The target is a bacterial thioesterase domain-containing protein.

Target sequence: MEQQDKFARLLGIKLEAASPGYARASLTVRPDMLNAVQVTQGGVTFTLADFAFAVASNSHGITSLALSTQLSFPGTSREGDRLIAEAREENSTKRTGLYTVEVRTAEGRLVGLFSGTVFRRSDLVADWMEKNADPGG

Starting nanobody, numbered sequentially along the chain: EVQLVESGGGLVQPGRSLTLSCAASGFAVSNYAVGWYRQAPGKQRELVAAIEGGSTNYADSVKGRFTISRDNAKNSIYLQMNSLRPEDTALYYCARLIFARGYYYAMYWGQGTQVTVSS

In silico complex, binder last:
Amino acid sequence: MEQQDKFARLLGIKLEAASPGYARASLTVRPDMLNAVQVTQGGVTFTLADFAFAVASNSHGITSLALSTQLSFPGTSREGDRLIAEAREENSTKRTGLYTVEVRTAEGRLVGLFSGTVFRRSDLVADWMEKNADPGG
Amino acid sequence: EVQLVESGGGLVQPGRSLTLSCAASGFAVSNYAVGWYRQAPGKQRELVAAIEGGSTNYADSVKGRFTISRDNAKNSIYLQMNSLRPEDTALYYCARLIFARGYYYAMYWGQGTQVTVSS
Repeated sequence: MEQQDKFARLLGIKLEAASPGYARASLTVRPDMLNAVQVTQGGVTFTLADFAFAVASNSHGITSLALSTQLSFPGTSREGDRLIAEAREENSTKRTGLYTVEVRTAEGRLVGLFSGTVFRRSDLVADWMEKNADPGG
Repeated sequence: EVQLVESGGGLVQPGRSLTLSCAASGFAVSNYAVGWYRQAPGKQRELVAAIEGGSTNYADSVKGRFTISRDNAKNSIYLQMNSLRPEDTALYYCARLIFARGYYYAMYWGQGTQVTVSS
């Protein structure tokens, strides 16, 4: 069963909590995540936020695919910072969902503000699962 | 409130069978991915079986020996474990899952039921 998220594992992303329309995930910034001025690469912050967004938006049992995402960087982080992403559902209909994700350091400083929308499909998550199953796990 | 209550664990000899049960409340098992994890002493928790709709998935280590099923009318989930081996010894958890970006994530779990396979 190849059910482990390899990219999330590469970045050390841990899912800490999930509930309907909500997710919290974290990682710790490593030296190989920094740019030349020793600030966290924006892609690290994006990937953490996107991970929390994906979990929160799929928490209702209906396959939900991202339509658009946007990330602003109101602050920076650096090596050793523990980054915490909290995704929250702002609006949900049968076909769409709107989510925000705040990424903060453990001390509470905001380093990312993410918004995303999803389209909700009518097909079951299990159908997608079978198409993507891999016996190598 | 979501609750998952496992039962059916015990001490069994190698080669024997055991059925685990999970009573779910606070949600309909028909509407979500659900599954069984296990955690052996000193090891990470691993997903052993998952079911959603009519589809099932199994870890390679249990394929052909374990069968997950559910009874939507009783809102219950089962794990039939045949040909048990000492390496199947673990605490077994029933879980409600989220499937996102090709992976399962446990959203809720129960307290677990112990399965011990030894001579």

All structures and outcomes here are computed rather than measured, and real binding may differ.

## Y105→G

Problem: What happens if the binder's CDR3 gives up an aromatic side chain through Y105→G?

Solution: The substitution is computed to be unfavorable. Y105 lies against target L15, F51 and V55 and hydrogen-bonds to D5, whereas the glycine mutant cannot be placed reliably. The ring probably matters because it covers this hydrophobic patch. The starting sequence remains the working design.

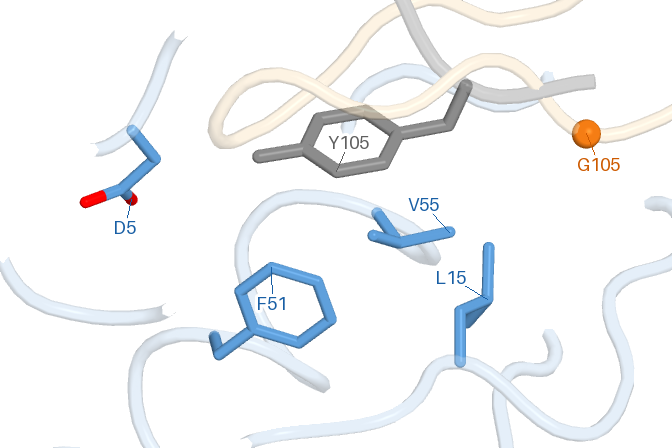
Y105→G near target D5, L15, F51 and V55, with the old side chain gray, the new residue orange and target residues blue. Each close-up shows one of several predicted models, with close polar atoms joined by dashes; a bond that most other predictions lack is treated as absent in the text.

## I98→L

Problem: Does an isomer make any difference, as with I98→L in the binder's CDR3?

Solution: This mutant comes out behind in the prediction. I98 rests against target N58 and S59, and with leucine the binding geometry becomes uncertain. Both side chains are equally large, so the position of the branch may be what counts.

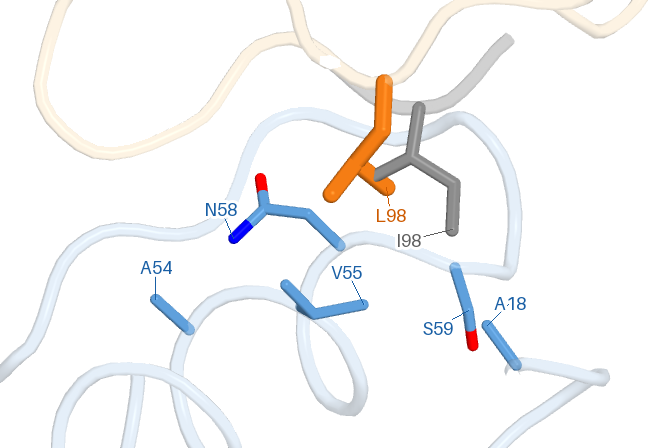
I98→L beside target V55, N58 and S59.

## R101→Y

Problem: How does the binder fare when R101→Y trades a CDR3 charge for a ring?

Solution: The trade is computed to be unfavorable. R101 forms a salt bridge with target D50 and touches A54. Neutral tyrosine cannot make that ion pair, which may be why the mutant lacks a dependable pose.

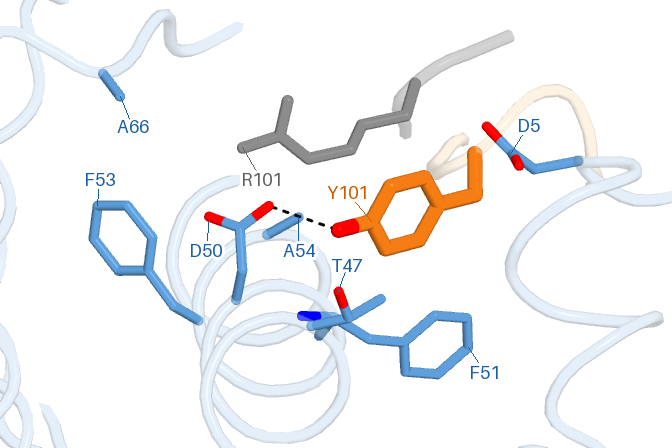
R101→Y with target D5, D50, F51 and A54.

## I98→F

Problem: What does a larger, aromatic side chain do in CDR3, through I98→F?

Solution: In the prediction it comes out behind, so isoleucine stays. No trustworthy arrangement replaces the contacts of I98 with target N58 and S59. Taken with leucine, this suggests that shape matters here beyond hydrophobicity.

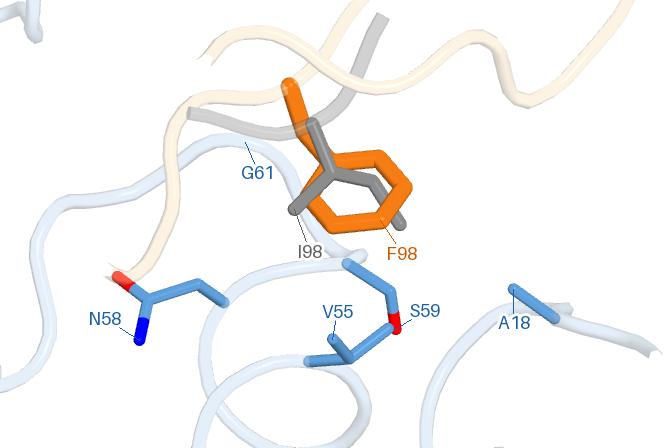
I98→F among target V55, N58, S59 and G61.

## N57→D

Problem: What follows when N57→D turns an amide in the binder's CDR2 into an acid?

Solution: The substitution is computed to be favorable and enters the working design. Both residues contact target M1. Elsewhere, binder E52 loses target V125 and A126, and binder F99 loses V125, so the contacts do not explain the gain. One possibility is that the carboxylate is attracted to the target's positively charged amino terminus.

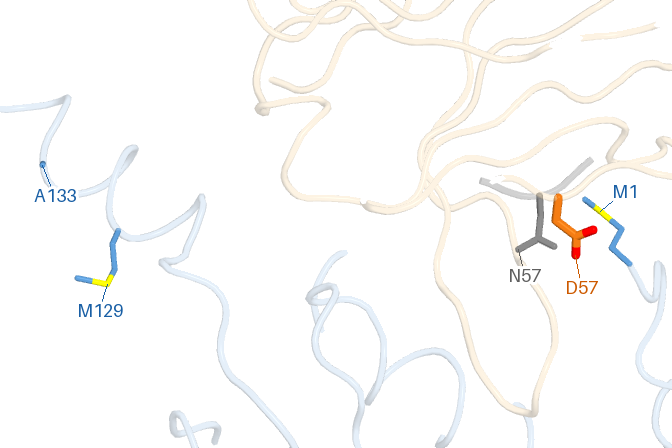
N57→D with target M1, M129 and A133.

## Y103→R

Problem: With D57 in place, how does a positive charge in CDR3, Y103→R, compare?

Solution: It comes out far behind in the prediction. Y103 lies along target E2, Q4 and D5 and hydrogen-bonds to the Q4 backbone. Arginine might seem suited to those acidic neighbors, yet the mutant has no reliable placement. The flat ring probably offers a fit that charge cannot replace.

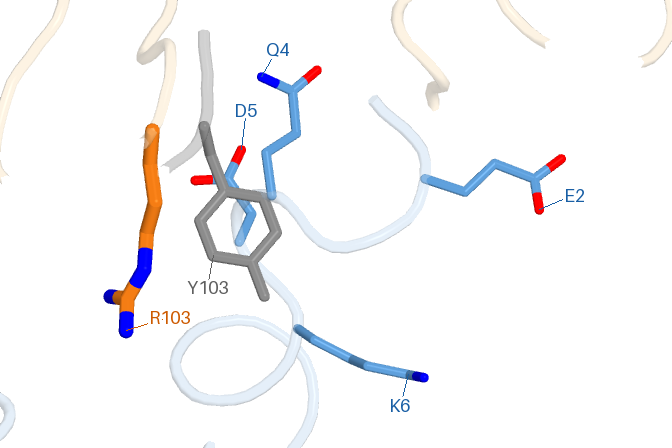
Y103→R beside target E2, Q4, D5 and K6.

## M107→D

Problem: What is the effect of an acid further along CDR3, M107→D?

Solution: The effect is computed to be strongly unfavorable. M107 nestles against target S19, P20 and S59, while the aspartate mutant's pose is uncertain. A short, charged side chain plausibly loses methionine's reach and is costly to remove from water.

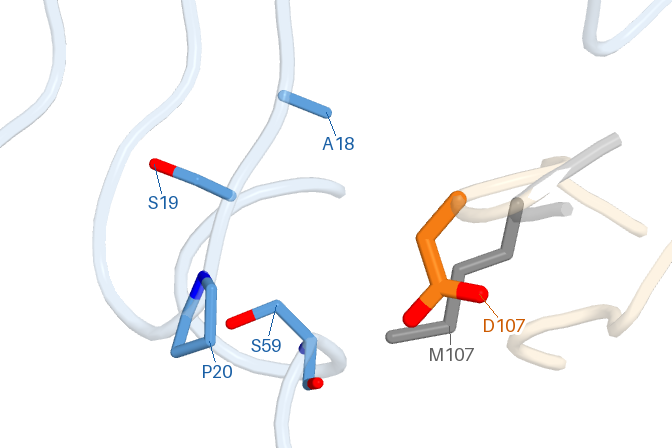
M107→D near target A18, S19, P20 and S59.

## E52→G

Problem: What happens when E52→G removes a side chain from the binder's CDR2?

Solution: The mutant comes out far ahead in the prediction and becomes the working design. E52 has no consistent target partner by this stage, and G52 only grazes target A126. The binder repositions: its F99 gains target W128, its R101 loses F51 and a salt bridge to D5, and its Y103 loses the hydrogen bond to the Q4 backbone. Removing an unpaired charge, or freeing the backbone, may let the binder settle more comfortably.

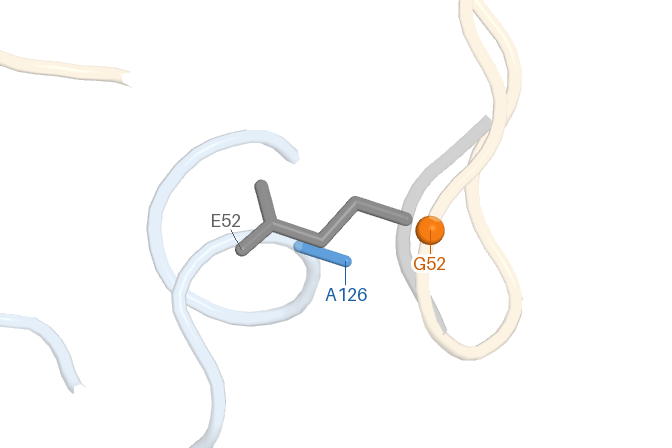
E52→G near target A126, with the old binder laid onto the new pose.

## F99→A

Problem: How does this working design respond when F99→A trims a CDR3 side chain to a methyl group?

Solution: Trimming it is computed to be highly unfavorable. F99 sits against target V125, W128 and M129, whereas alanine merely brushes N58. The pose moves, separating binder Y105 from target V55 and binder M107 from target S59. The ring appears to anchor the loop on a hydrophobic surface.

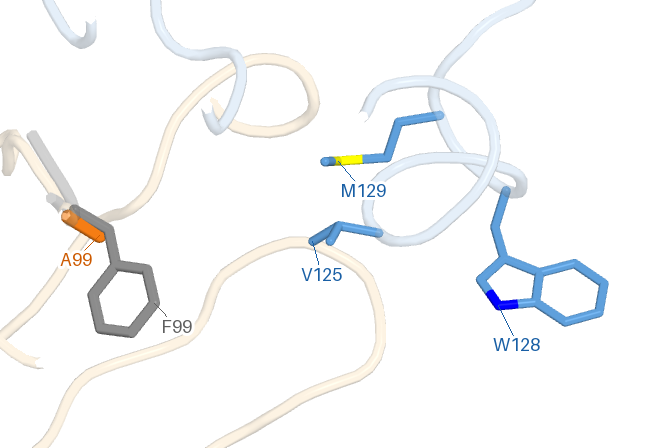
F99→A with target V125, W128 and M129.

## D57→T

Problem: What if the CDR2 aspartate becomes neutral and branched, D57→T?

Solution: Threonine comes out far behind in the prediction. It does not hold the contact that D57 makes with target M1, and the binder shifts. Framework L47 loses target M1 and a backbone hydrogen bond to Q3, and binder Y103 loses target E2.

Binder R101 regains target D5 and F51, and Y103 regains its bond to the Q4 backbone, apparently without compensating. Aspartate has now outranked both asparagine and threonine, consistent with a role for its charge.

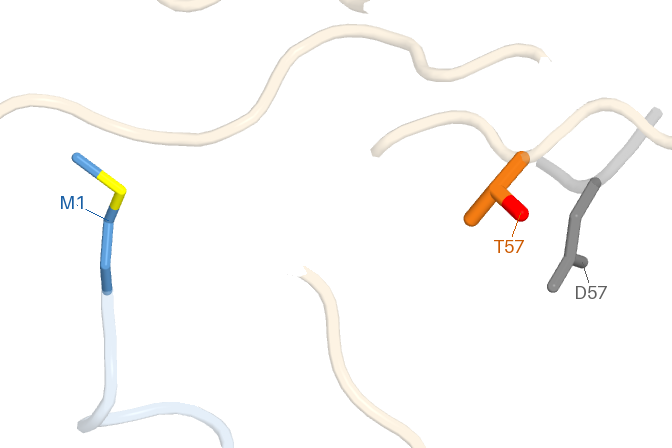
D57→T next to target M1.

## I98→L in a new background

Problem: Does I98→L behave differently now that the binder carries N57→D + E52→G?

Solution: It is again computed to be unfavorable, this time by a wide margin. I98 still meets target N58 and S59, and leucine still leaves the pose unresolved. The preference for isoleucine's shape seems to persist despite the CDR2 changes.

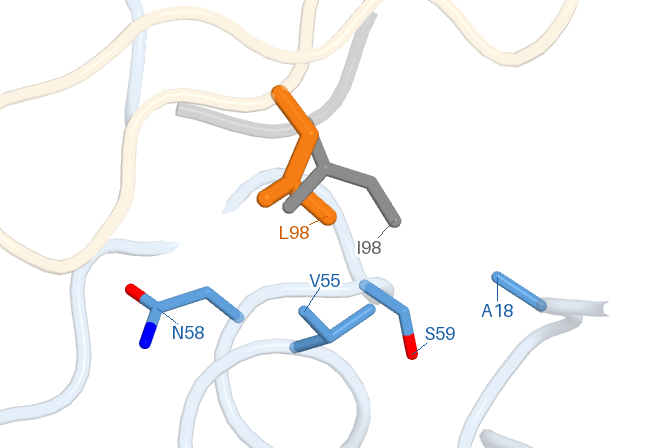
I98→L with target A18, V55, N58 and S59.

## Y103→F

Problem: What does removing just a hydroxyl from CDR3 do, as in Y103→F?

Solution: The mutant comes out behind in the prediction. Phenylalanine keeps the contacts with target E2, Q4 and D5, although binder Y32 in CDR1 loses target H60. The ring seems sufficient for local packing, and the local contacts do not explain why the hydroxyl is preferred.

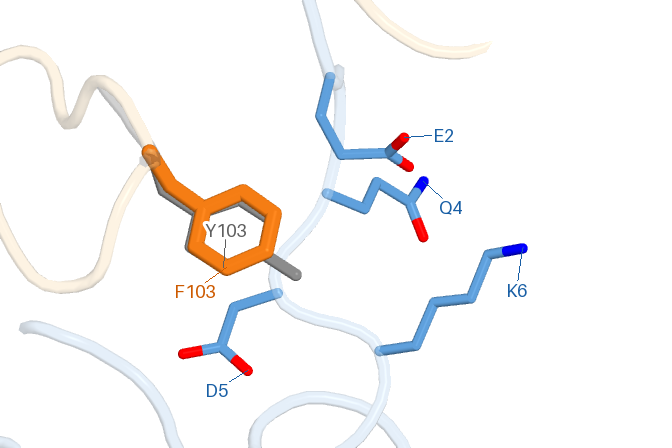
Y103→F alongside target E2, Q4, D5 and K6.

## F99→P

Problem: How does a residue that constrains the CDR3 backbone fare, with F99→P?

Solution: Proline is computed to be very unfavorable here. Packing against target V125, W128 and M129 gives way to a glancing contact with N58. Binder A100 also loses target A54, and binder Y104 loses target M1. Since alanine fares similarly, the missing aromatic ring is a likelier cause than rigidity alone.

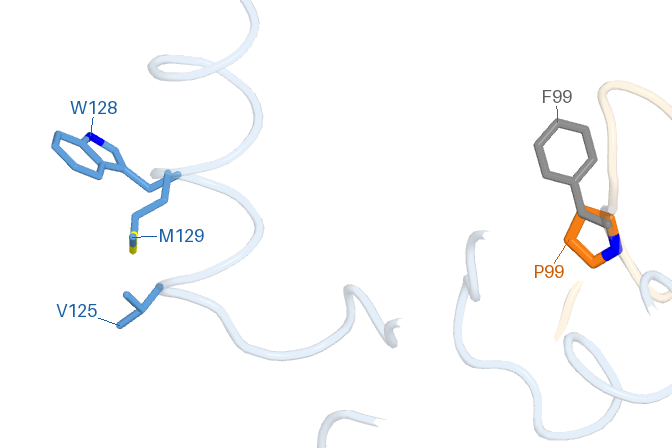
F99→P near target V125, W128 and M129.

## A33→P

Problem: And what does proline do in the binder's CDR1, through A33→P?

Solution: This mutant comes out ahead in the prediction and is carried forward. A33 scarcely reaches target M129, but P33 presses against V125 and W128. Binder M107 meanwhile exchanges target A18 for P20. Proline's extra carbons probably fill space at the hydrophobic surface, and may also steady the loop.

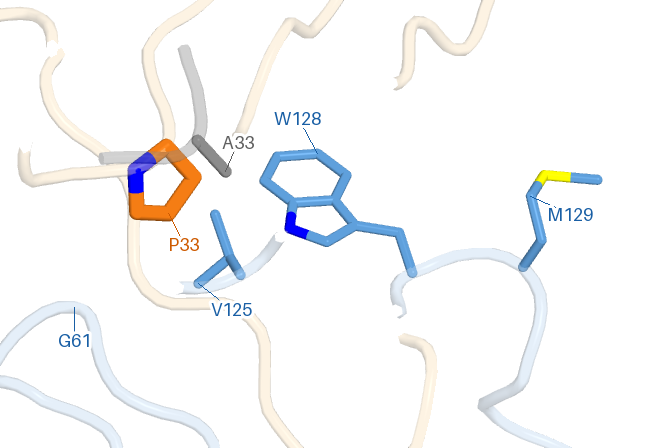
A33→P with target G61, V125, W128 and M129.

## Y58→M

Problem: What changes when Y58→M replaces a CDR2 ring with a flexible side chain?

Solution: The two come out about level in the prediction, and the working design keeps tyrosine. Either residue only skims target M1, suggesting that this position contributes little to the interface.

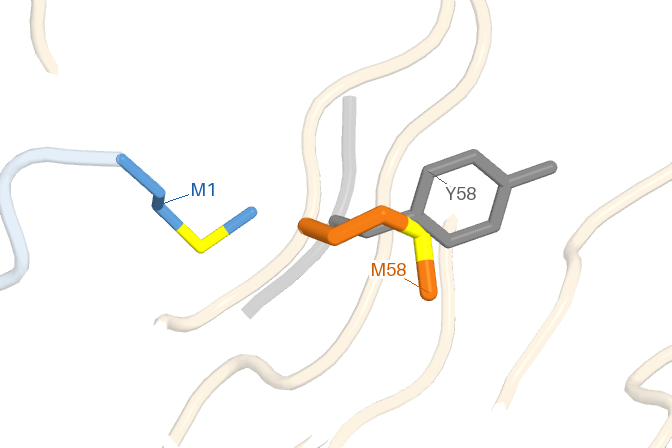
Y58→M beside target M1.

## What the target wants

The best design carries A33→P + E52→G + N57→D. It comes out far ahead of the start in the prediction, with a confidently modelled interface.

Final sequence: EVQLVESGGGLVQPGRSLTLSCAASGFAVSNYPVGWYRQAPGKQRELVAAIGGGSTDYADSVKGRFTISRDNAKNSIYLQMNSLRPEDTALYYCARLIFARGYYYAMYWGQGTQVTVSS

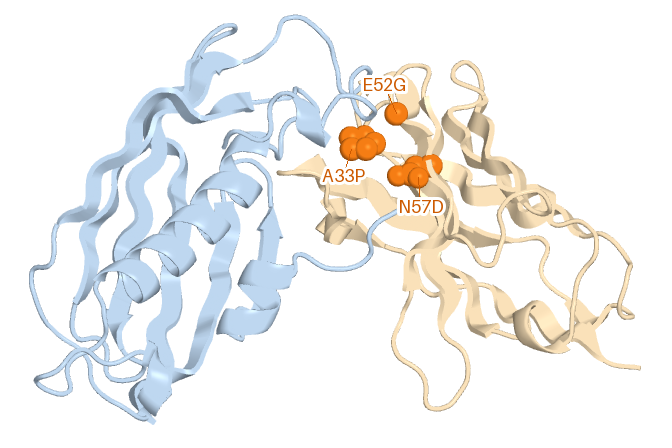
The final complex, with the target pale blue, the binder pale orange and the side chains that differ from the start as orange spheres.

The predictions favor an interface carried mainly by CDR3, with aromatic rings on the target's hydrophobic patches: binder Y105 on L15, F51 and V55, and binder F99 on W128. They also favor isoleucine at 98 against target V55, N58 and S59, arginine at 101 paired with target D50, tyrosine at 103 along target E2, Q4 and D5, and a long, uncharged methionine at 107 by target S19, P20 and S59.

Around that loop, they favor a compact proline at 33 against target V125 and W128, glycine over glutamate at 52, and aspartate at 57. In the final model D57 hydrogen-bonds to the backbone of target M1, a residue that framework L47 also contacts. Position 58 accepts either tyrosine or methionine.

The changes to avoid, as predicted, are removing the aromatic rings at 99, 103 or 105, making 57 or 101 neutral, and putting an acid at 107. Even conservative substitutions such as I98→L and Y103→F are expected to weaken binding.